The target is the bacterial Killer protein: MIRSFRHKGLQRYFETGSTAGIHARHARKISLRLAVLNQAIRPADVDLPGFFLHPLTGDRKGIWAVTVSGNWRITFEFRDGDVFIVNYEDYH

The starting nanobody, numbered sequentially along its chain, is: QVQLVETGGGLVQAGGSLRLSCAASGSTFSDYVMGWFRQAPGKEREFVATIHWSGLITYYADSVKGRFTISRDNGKNMVYLQMHSLKPEDTAIYYCAATRGLGGRSVSAFDYWGQGTQVTVSS

Folding the sequences together gives this model.
């Protein structure tokens, strides 16, 4: 279950469906990824086709990412079967 | 915008089965997370089930898990609640609900509501 967000626009979308704080063109992909995260109890539950689930390395070790579109990703941490610090990021 | 109309309520004996239907009107049904809620006399409206617009992700209240199944048909703009092993405590008005968000277990997570259909389970 998702317990916290870092990204306020993503949290607002999760709670209300408002796209004011995210790119509207990503909304359907974000919706599916958040719904899967909210059911997930382990990282393997998020390893779906097209998500490209992977752990981050270096100073971001302990963080997971899924691809939304292009360079945009949802990142998160797993702790005791729950999902924390969900963020929405553009990578270069 | 979406308008929701529930059908299929009625009187049923304890242990029986009933299938509720929710017809949605609007061009964007496939964008909505759909849910079923219920309200017994003198109680607050309570969560029963939700289904993601993909049809792949469902949640159930603990009191109905294993007995009720939510489903959707995006081609027909329909949501269903198949109910088995009905109990007198399942007696309530059942409401169909919709949101563009991810939904949830709270009434406040849903923006659009039907008028409800009565389910009465006799002992």
């Amino acid at each position: 279950m998702i317990r916290s967000f870092r990204h306020k626009g993503l949290q607002r979308y999760f709670e209300t469906g408002s796209t004011a704080g995210i790119h509207a063109r990503h909304a359907r992909k974000i919706s599916l990824r958040l719904a899967v995260l909210n059911q997930a109890i382990r990282p393997a539950d998020v390893d779906l086709p097209g998500f490209f689930l992977h752990p981050l390395t270096g100073d971001r070790k302990g963080i997971w990412a899924v691809t939304v579109s292009g360079n945009w990703r949802i990142t998160f941490e797993f702790r005791d079967g729950d999902v924390f610090i969900v963020n929405y990021e553009d990578y270069h | 915008q979406v308008q929701l109309v529930e059908t299929g309520g009625g009187l049923v004996q304890a242990g029986g089965s009933l299938r509720l239907s929710c017809a949605a009107s609007g061009s964007t049904f496939s964008d909505y997370v759909m849910g079923w809620f219920r309200q017994a006399p003198g109680k607050e409206r309570e969560f029963v089930a939700t289904i993601h617009w993909s049809g792949l992700i469902t949640y159930y209240a603990d009191s109905v898990k294993g007995r009720f199944t939510i489903s959707r048909d995006n081609g027909k703009n329909m949501v269903y609640l198949q109910m088995h092993s009905l109990k007198p405590e399942d007696t309530a008005i059942y409401y169909c609900a919709a949101t563009r968000g991810l939904g949830g277990r709270s009434v406040s997570a849903f923006d659009y509501w039907g008028q409800g259909t009565q389910v009465t389970v006799s002992s």

All structures and outcomes described here are computed predictions, and none has been measured.

The first mutant carries D31E in CDR1, where the binder's Asp31 forms a salt bridge with target Arg28. The prediction is essentially unchanged, so the starting design remains the parent sequence, on which the next mutant is built. Glu31 makes no lasting target contact, which suggests that a negative charge near Arg28 may serve without a fixed salt bridge.

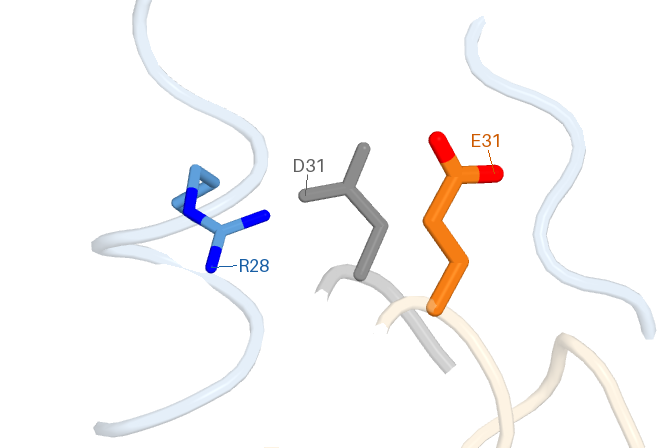
D31E is shown near target Arg28, with the old side chain in gray, the new one in orange and the target residue in blue. Dashes in these pictures mark polar contacts in a single prediction; the description keeps to bonds found in a majority of the models.

W53Y changes a CDR2 tryptophan that rests against target Arg28 and Ser31 and hydrogen-bonds to that serine. The mutant comes out far behind in the prediction and is dropped. It cannot be placed reliably on the target. Although tyrosine is also aromatic, it probably cannot reproduce the indole's broad face and hydrogen-bond geometry.

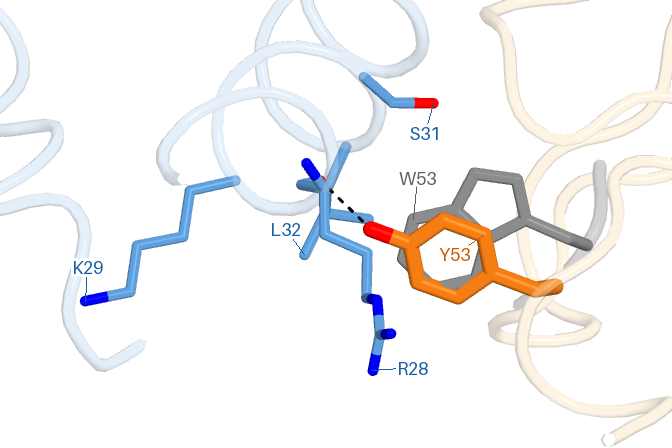
W53Y is shown with target Arg28, Lys29, Ser31 and Leu32.

I57R and G101P come together. In CDR2, Ile57 lies against target Ala35, Val36 and Gln39, while Gly101 in CDR3 grazes target Tyr13, Phe14, Thr16 and Gly17. The pair is greatly inferior by the score and is discarded. No dependable binding mode emerges. A charge on a largely nonpolar patch or a stiffened CDR3 could each be responsible.

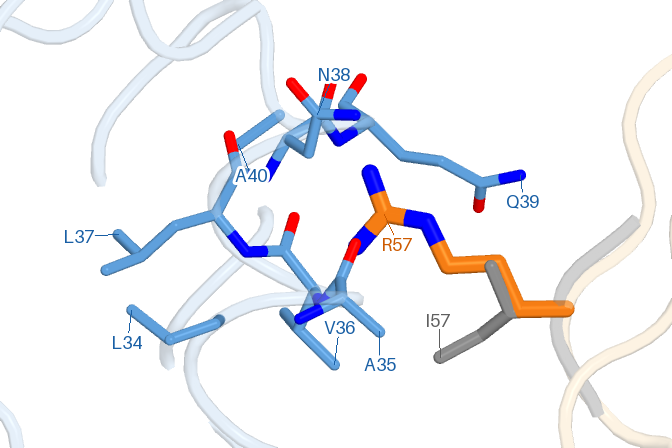
I57R is laid onto the parent's pose, beside target residues Leu34 through Ala40.

R100P and G101E alter neighbors in CDR3, where Arg100 lightly touches target Gly17 and Gly101 skims the same stretch as before. Predicted affinity falls sharply, and neither mutation is kept. The modelled complex is too uncertain to give contacts. Proline may distort the loop, or glutamate may not fit where glycine sits.

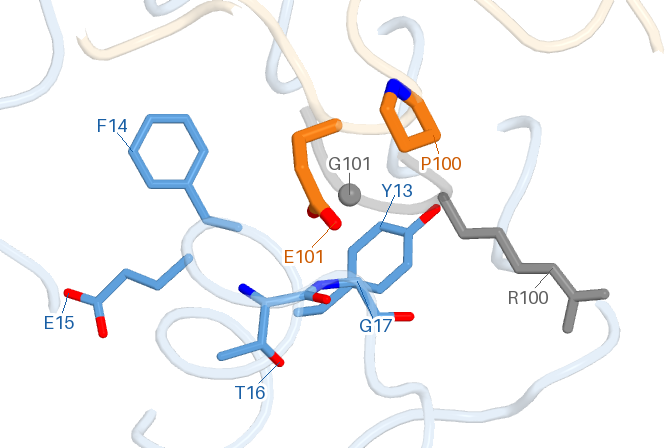
R100P and G101E appear with target residues Tyr13 through Gly17.

G104M replaces a CDR3 glycine that has no stable contact with the target. This mutant comes out far ahead in the prediction and becomes the parent sequence. Met104 has no stable contact either, and the binder's Leu102 loses its packing against target Tyr13 and Ala35, so the contacts do not explain the gain. One possibility is that replacing a flexible glycine steadies the loop.

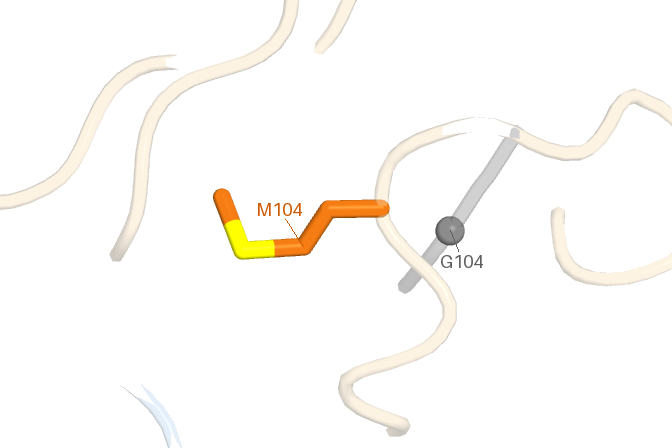
G104M is shown with no target residue near enough to draw.

L56Y and T58R both lie in CDR2. Leu56 brushes target Leu32, and the backbone of Thr58 hydrogen-bonds to target Gln39. Together the mutations are expected to reduce affinity, so the parent sequence stands. Arg58 keeps the backbone bond, whereas Tyr56 has no persistent contact. Losing the light nonpolar touch may matter, but so may the added charge.

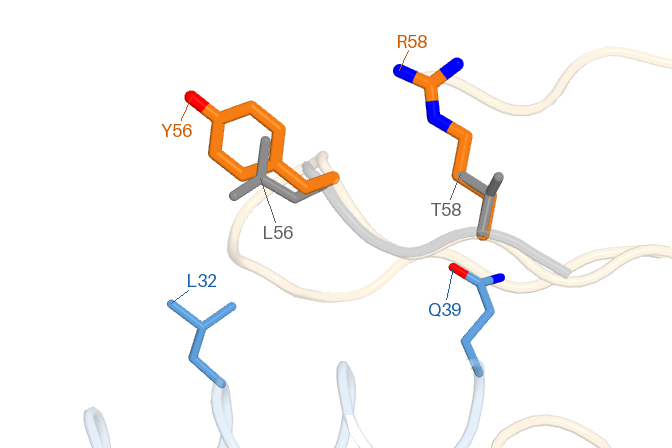
L56Y and T58R are drawn with target Leu32 and Gln39.

Also in CDR2, S54V is paired with Y59F. Ser54 just reaches target Leu32, while Tyr59 leans on target Gln39 and hydrogen-bonds to Asn38 and to the backbone of both residues. By the score, the mutant is far inferior, and it is set aside. It has no trustworthy pose. Removing the tyrosine hydroxyl is a plausible cause, although a contribution from Val54 cannot be excluded.

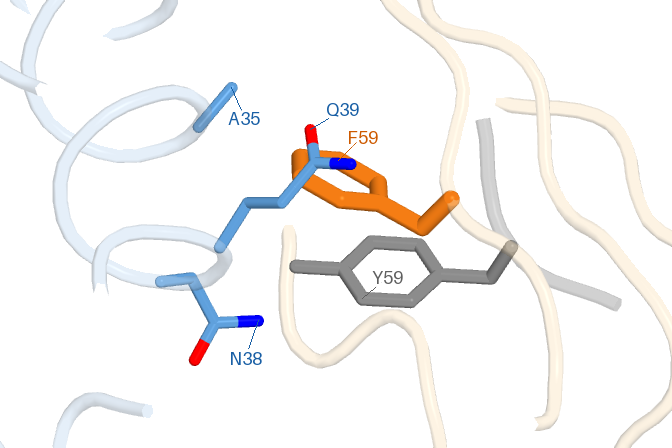
Y59F is shown beside target Ala35, Asn38 and Gln39.

D31Y puts an aromatic ring in place of the aspartate that pairs with target Arg28. A large reduction in affinity is expected, and Asp31 stays. The prediction settles on no clear arrangement of the complex. Unlike glutamate, tyrosine removes the negative charge and adds considerable bulk, and either may be unwelcome beside the arginine.

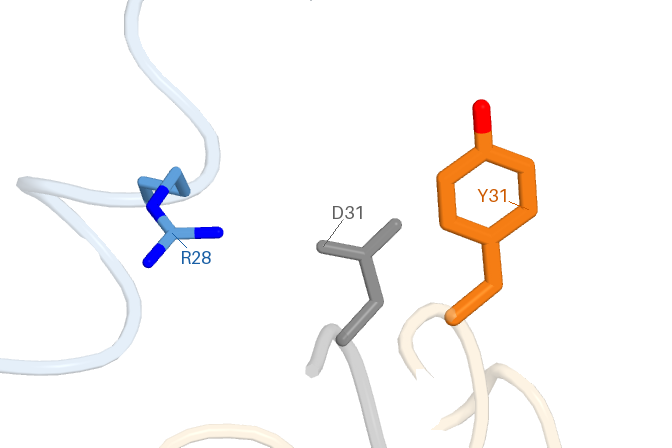
D31Y is shown with target Arg28.

The next mutant combines D31T with L56I, changing the binder's salt-bridge partner for target Arg28 and its faint contact with target Leu32. It falls far behind in the prediction and is not carried forward. Thr31 only grazes Arg28, Ile56 holds no steady contact, and a hydrogen bond from the backbone of binder Ser30 to Arg28 disappears. This fits a preference for an acid at binder position 31, though L56I may share the cost.

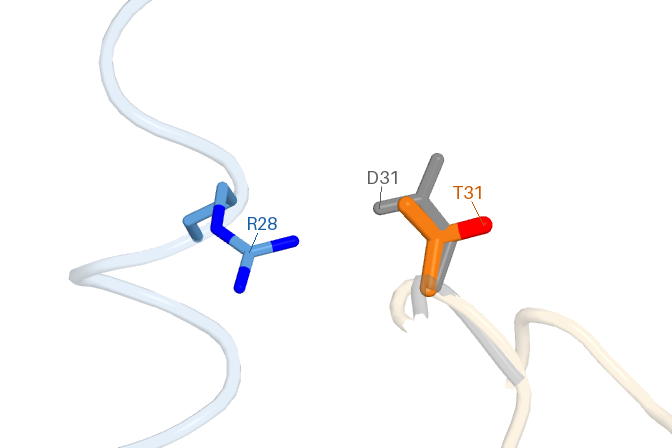
D31T appears next to target Arg28.

W53P exchanges the tryptophan that covers target Arg28 and Ser31 for proline. The result is far inferior by the score, so Trp53 is retained. Pro53 makes no consistent contact, and binder Ser30 loses its backbone bond to Arg28. The binder's His52 gains packing against target Ser31 and a hydrogen bond to its backbone, but these apparently cannot replace the large indole surface.

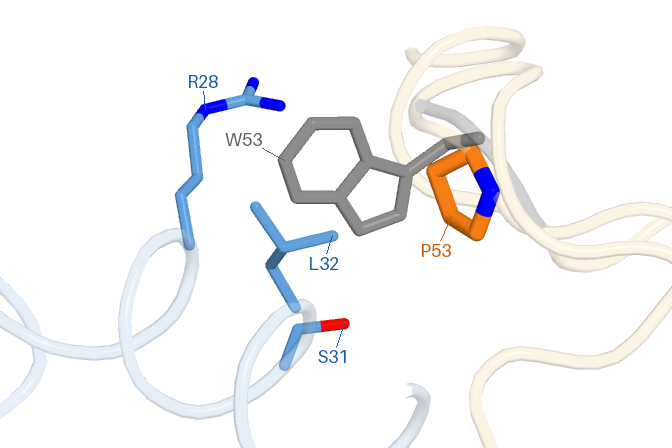
W53P is drawn with target Arg28, Ser31 and Leu32.

G101Q, on its own, changes the CDR3 glycine that skims target residues Tyr13 through Gly17. It is expected to reduce affinity greatly and is rejected. Yet Gln101 packs against target Glu15 and Thr16, and binder Leu102 regains its contact with target Tyr13. Added contacts need not improve a design. Since the mutants containing proline or glutamate here also fare badly, the loop may depend on glycine's small size or backbone freedom.

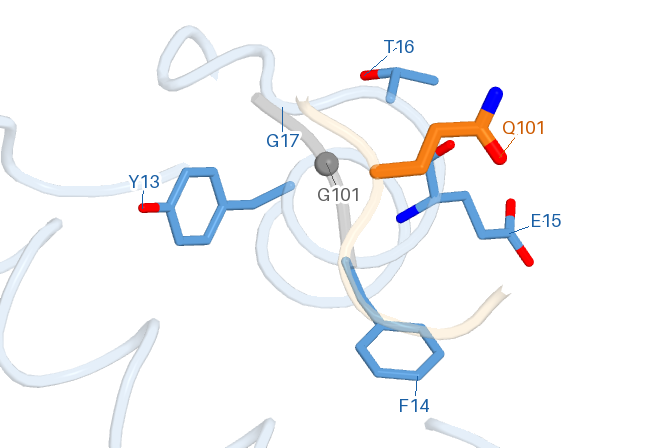
G101Q is shown alongside target residues Tyr13 through Gly17.

S30D in CDR1 is combined with S106R in CDR3. Ser30 bonds through its backbone to target Arg28, and Ser106 has no regular partner on the target. The mutant is superior by the score, and both mutations join G104M in the parent sequence. Asp30 preserves the backbone bond, while Arg106 lightly touches target Glu15. Each new charge lies near an opposite one on the target, which may help, but neither mutation can be credited alone.

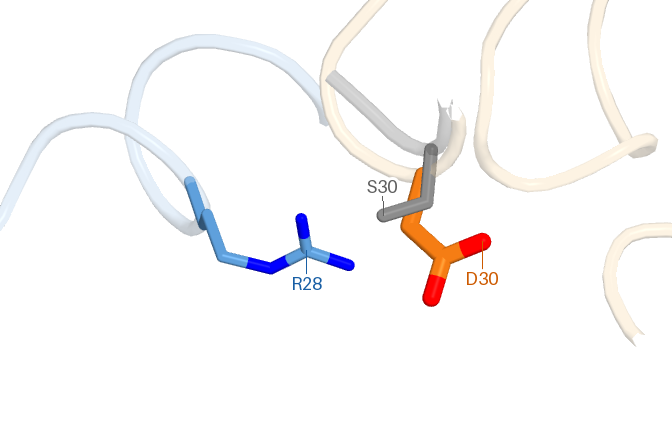
S30D is shown near target Arg28.

S108D changes a CDR3 serine with no sustained target contact. The mutant comes out about level in the prediction, and Ser108 is kept. Asp108 finds no partner either, so this position probably has little influence on the interface.

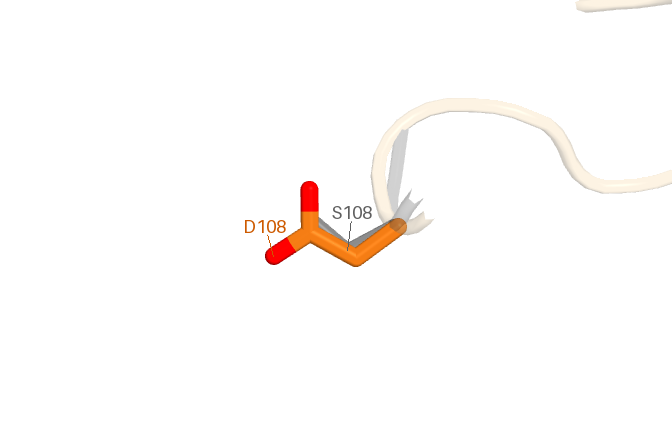
S108D appears with no target residue in drawing range.

G103L adds a side chain to a CDR3 glycine that only brushes target Phe14. The mutation is expected to enhance affinity, and it enters the parent sequence. Leu103 settles against target Phe14 and Glu15. Its branched hydrocarbon probably helps by covering part of the aromatic ring and the nonpolar stem of the glutamate.

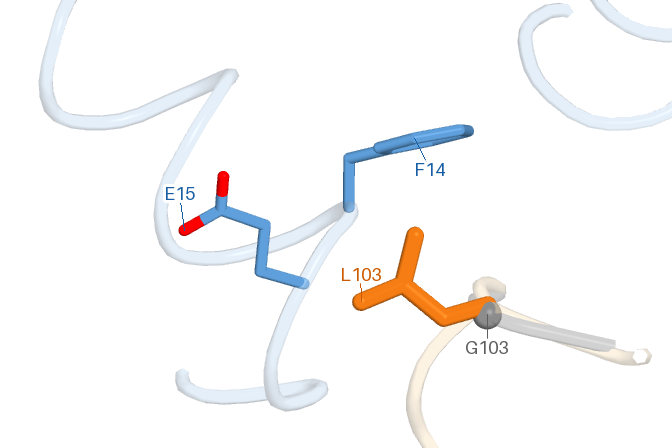
G103L is drawn with target Phe14 and Glu15.

D31E is now tried with Asp30 next door, in a parent sequence whose Asp31 still pairs with target Arg28. Predicted affinity hardly moves, and the mutation is not adopted. Glu31 touches Arg28 only faintly, while binder Asp30 takes over the salt bridge. Again, local negative charge seems to count for more than one particular pairing.

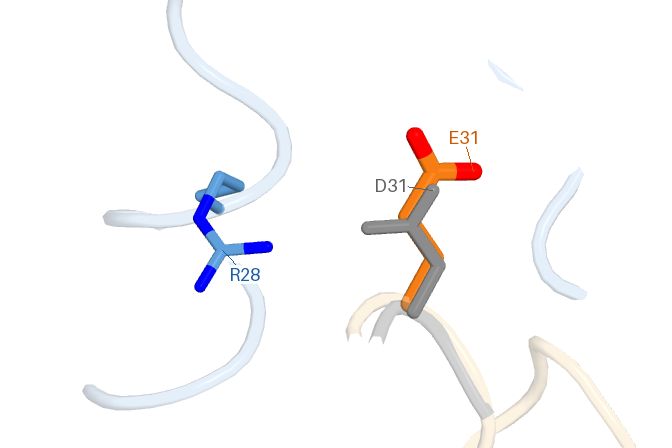
D31E is shown beside target Arg28.

H52Y replaces a CDR2 histidine that hydrogen-bonds to target Ser31 and sits against Leu32 and Ala35 on the same helix. The mutant lands far behind in the prediction, so His52 remains. No reliable pose is found. The longer tyrosine probably cannot fit against the helix while preserving the bond to the serine.

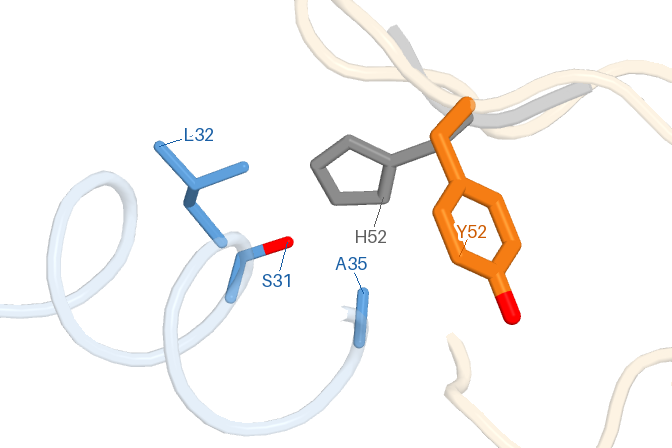
H52Y is laid onto the parent's pose, with target Ser31, Leu32 and Ala35.

L102N alters the CDR3 leucine that nestles against target Phe14, Ser31 and Leu34 and shares a backbone-to-backbone hydrogen bond with Phe14. By the score it is greatly inferior, and Leu102 stays. Asn102 keeps both interactions with Phe14 and hydrogen-bonds to the side chain and backbone of Ser31, but no longer packs against Ser31 or Leu34. The new polar bonds probably do not repay the cost of burying an amide in a hydrophobic spot.

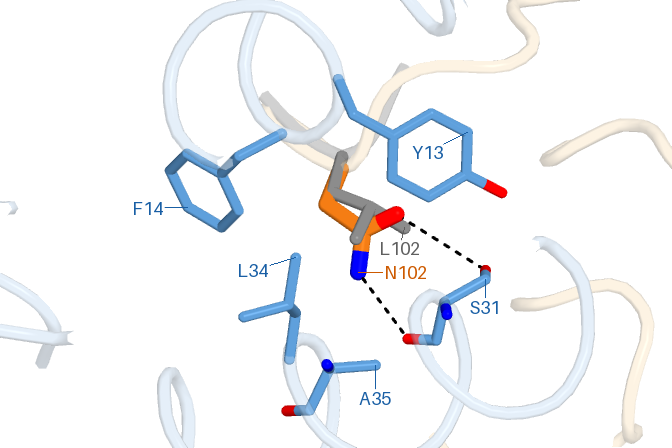
L102N is shown among target Tyr13, Phe14, Ser31, Leu34 and Ala35.

The best design overall carries S30D, G103L, G104M and S106R. It comes out far ahead of the starting nanobody in the prediction, and its interface is modelled with confidence.

Its sequence is: QVQLVETGGGLVQAGGSLRLSCAASGSTFDDYVMGWFRQAPGKEREFVATIHWSGLITYYADSVKGRFTISRDNGKNMVYLQMHSLKPEDTAIYYCAATRGLLMRRVSAFDYWGQGTQVTVSS

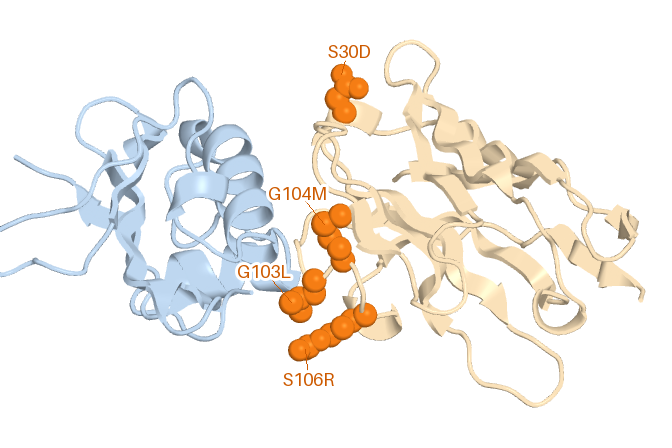
The whole final complex is shown with the target in pale blue, the binder in pale orange and the side chains that differ from the start as orange spheres.

Against this target, the predictions favor a binder whose CDR2 follows the helical surface from target Arg28 to Gln39. They favor keeping the binder's compact, hydrogen-bonding His52 and broad Trp53 beside target Ser31 and Leu32. Farther along, the nonpolar Ile57 covers target Ala35 and Val36, the Thr58 backbone bonds to target Gln39, and Tyr59 bonds to target Asn38, although these three binder positions are tested only in double mutants. In CDR1, an acid is preferred at position 31 near target Arg28, with aspartate and glutamate about equal.

In CDR3, the predictions favor glycine at 101, leucines at 102 and 103 around target Phe14, and methionine at 104, whose benefit the contacts leave unexplained. The binder's Asp30 and Arg106 are favored as a pair. The changes to avoid, as far as the predictions show, are removing the charge at binder position 31, enlarging His52, shrinking Trp53, giving Gly101 a side chain and making Leu102 polar, even when the replacement appears to add contacts.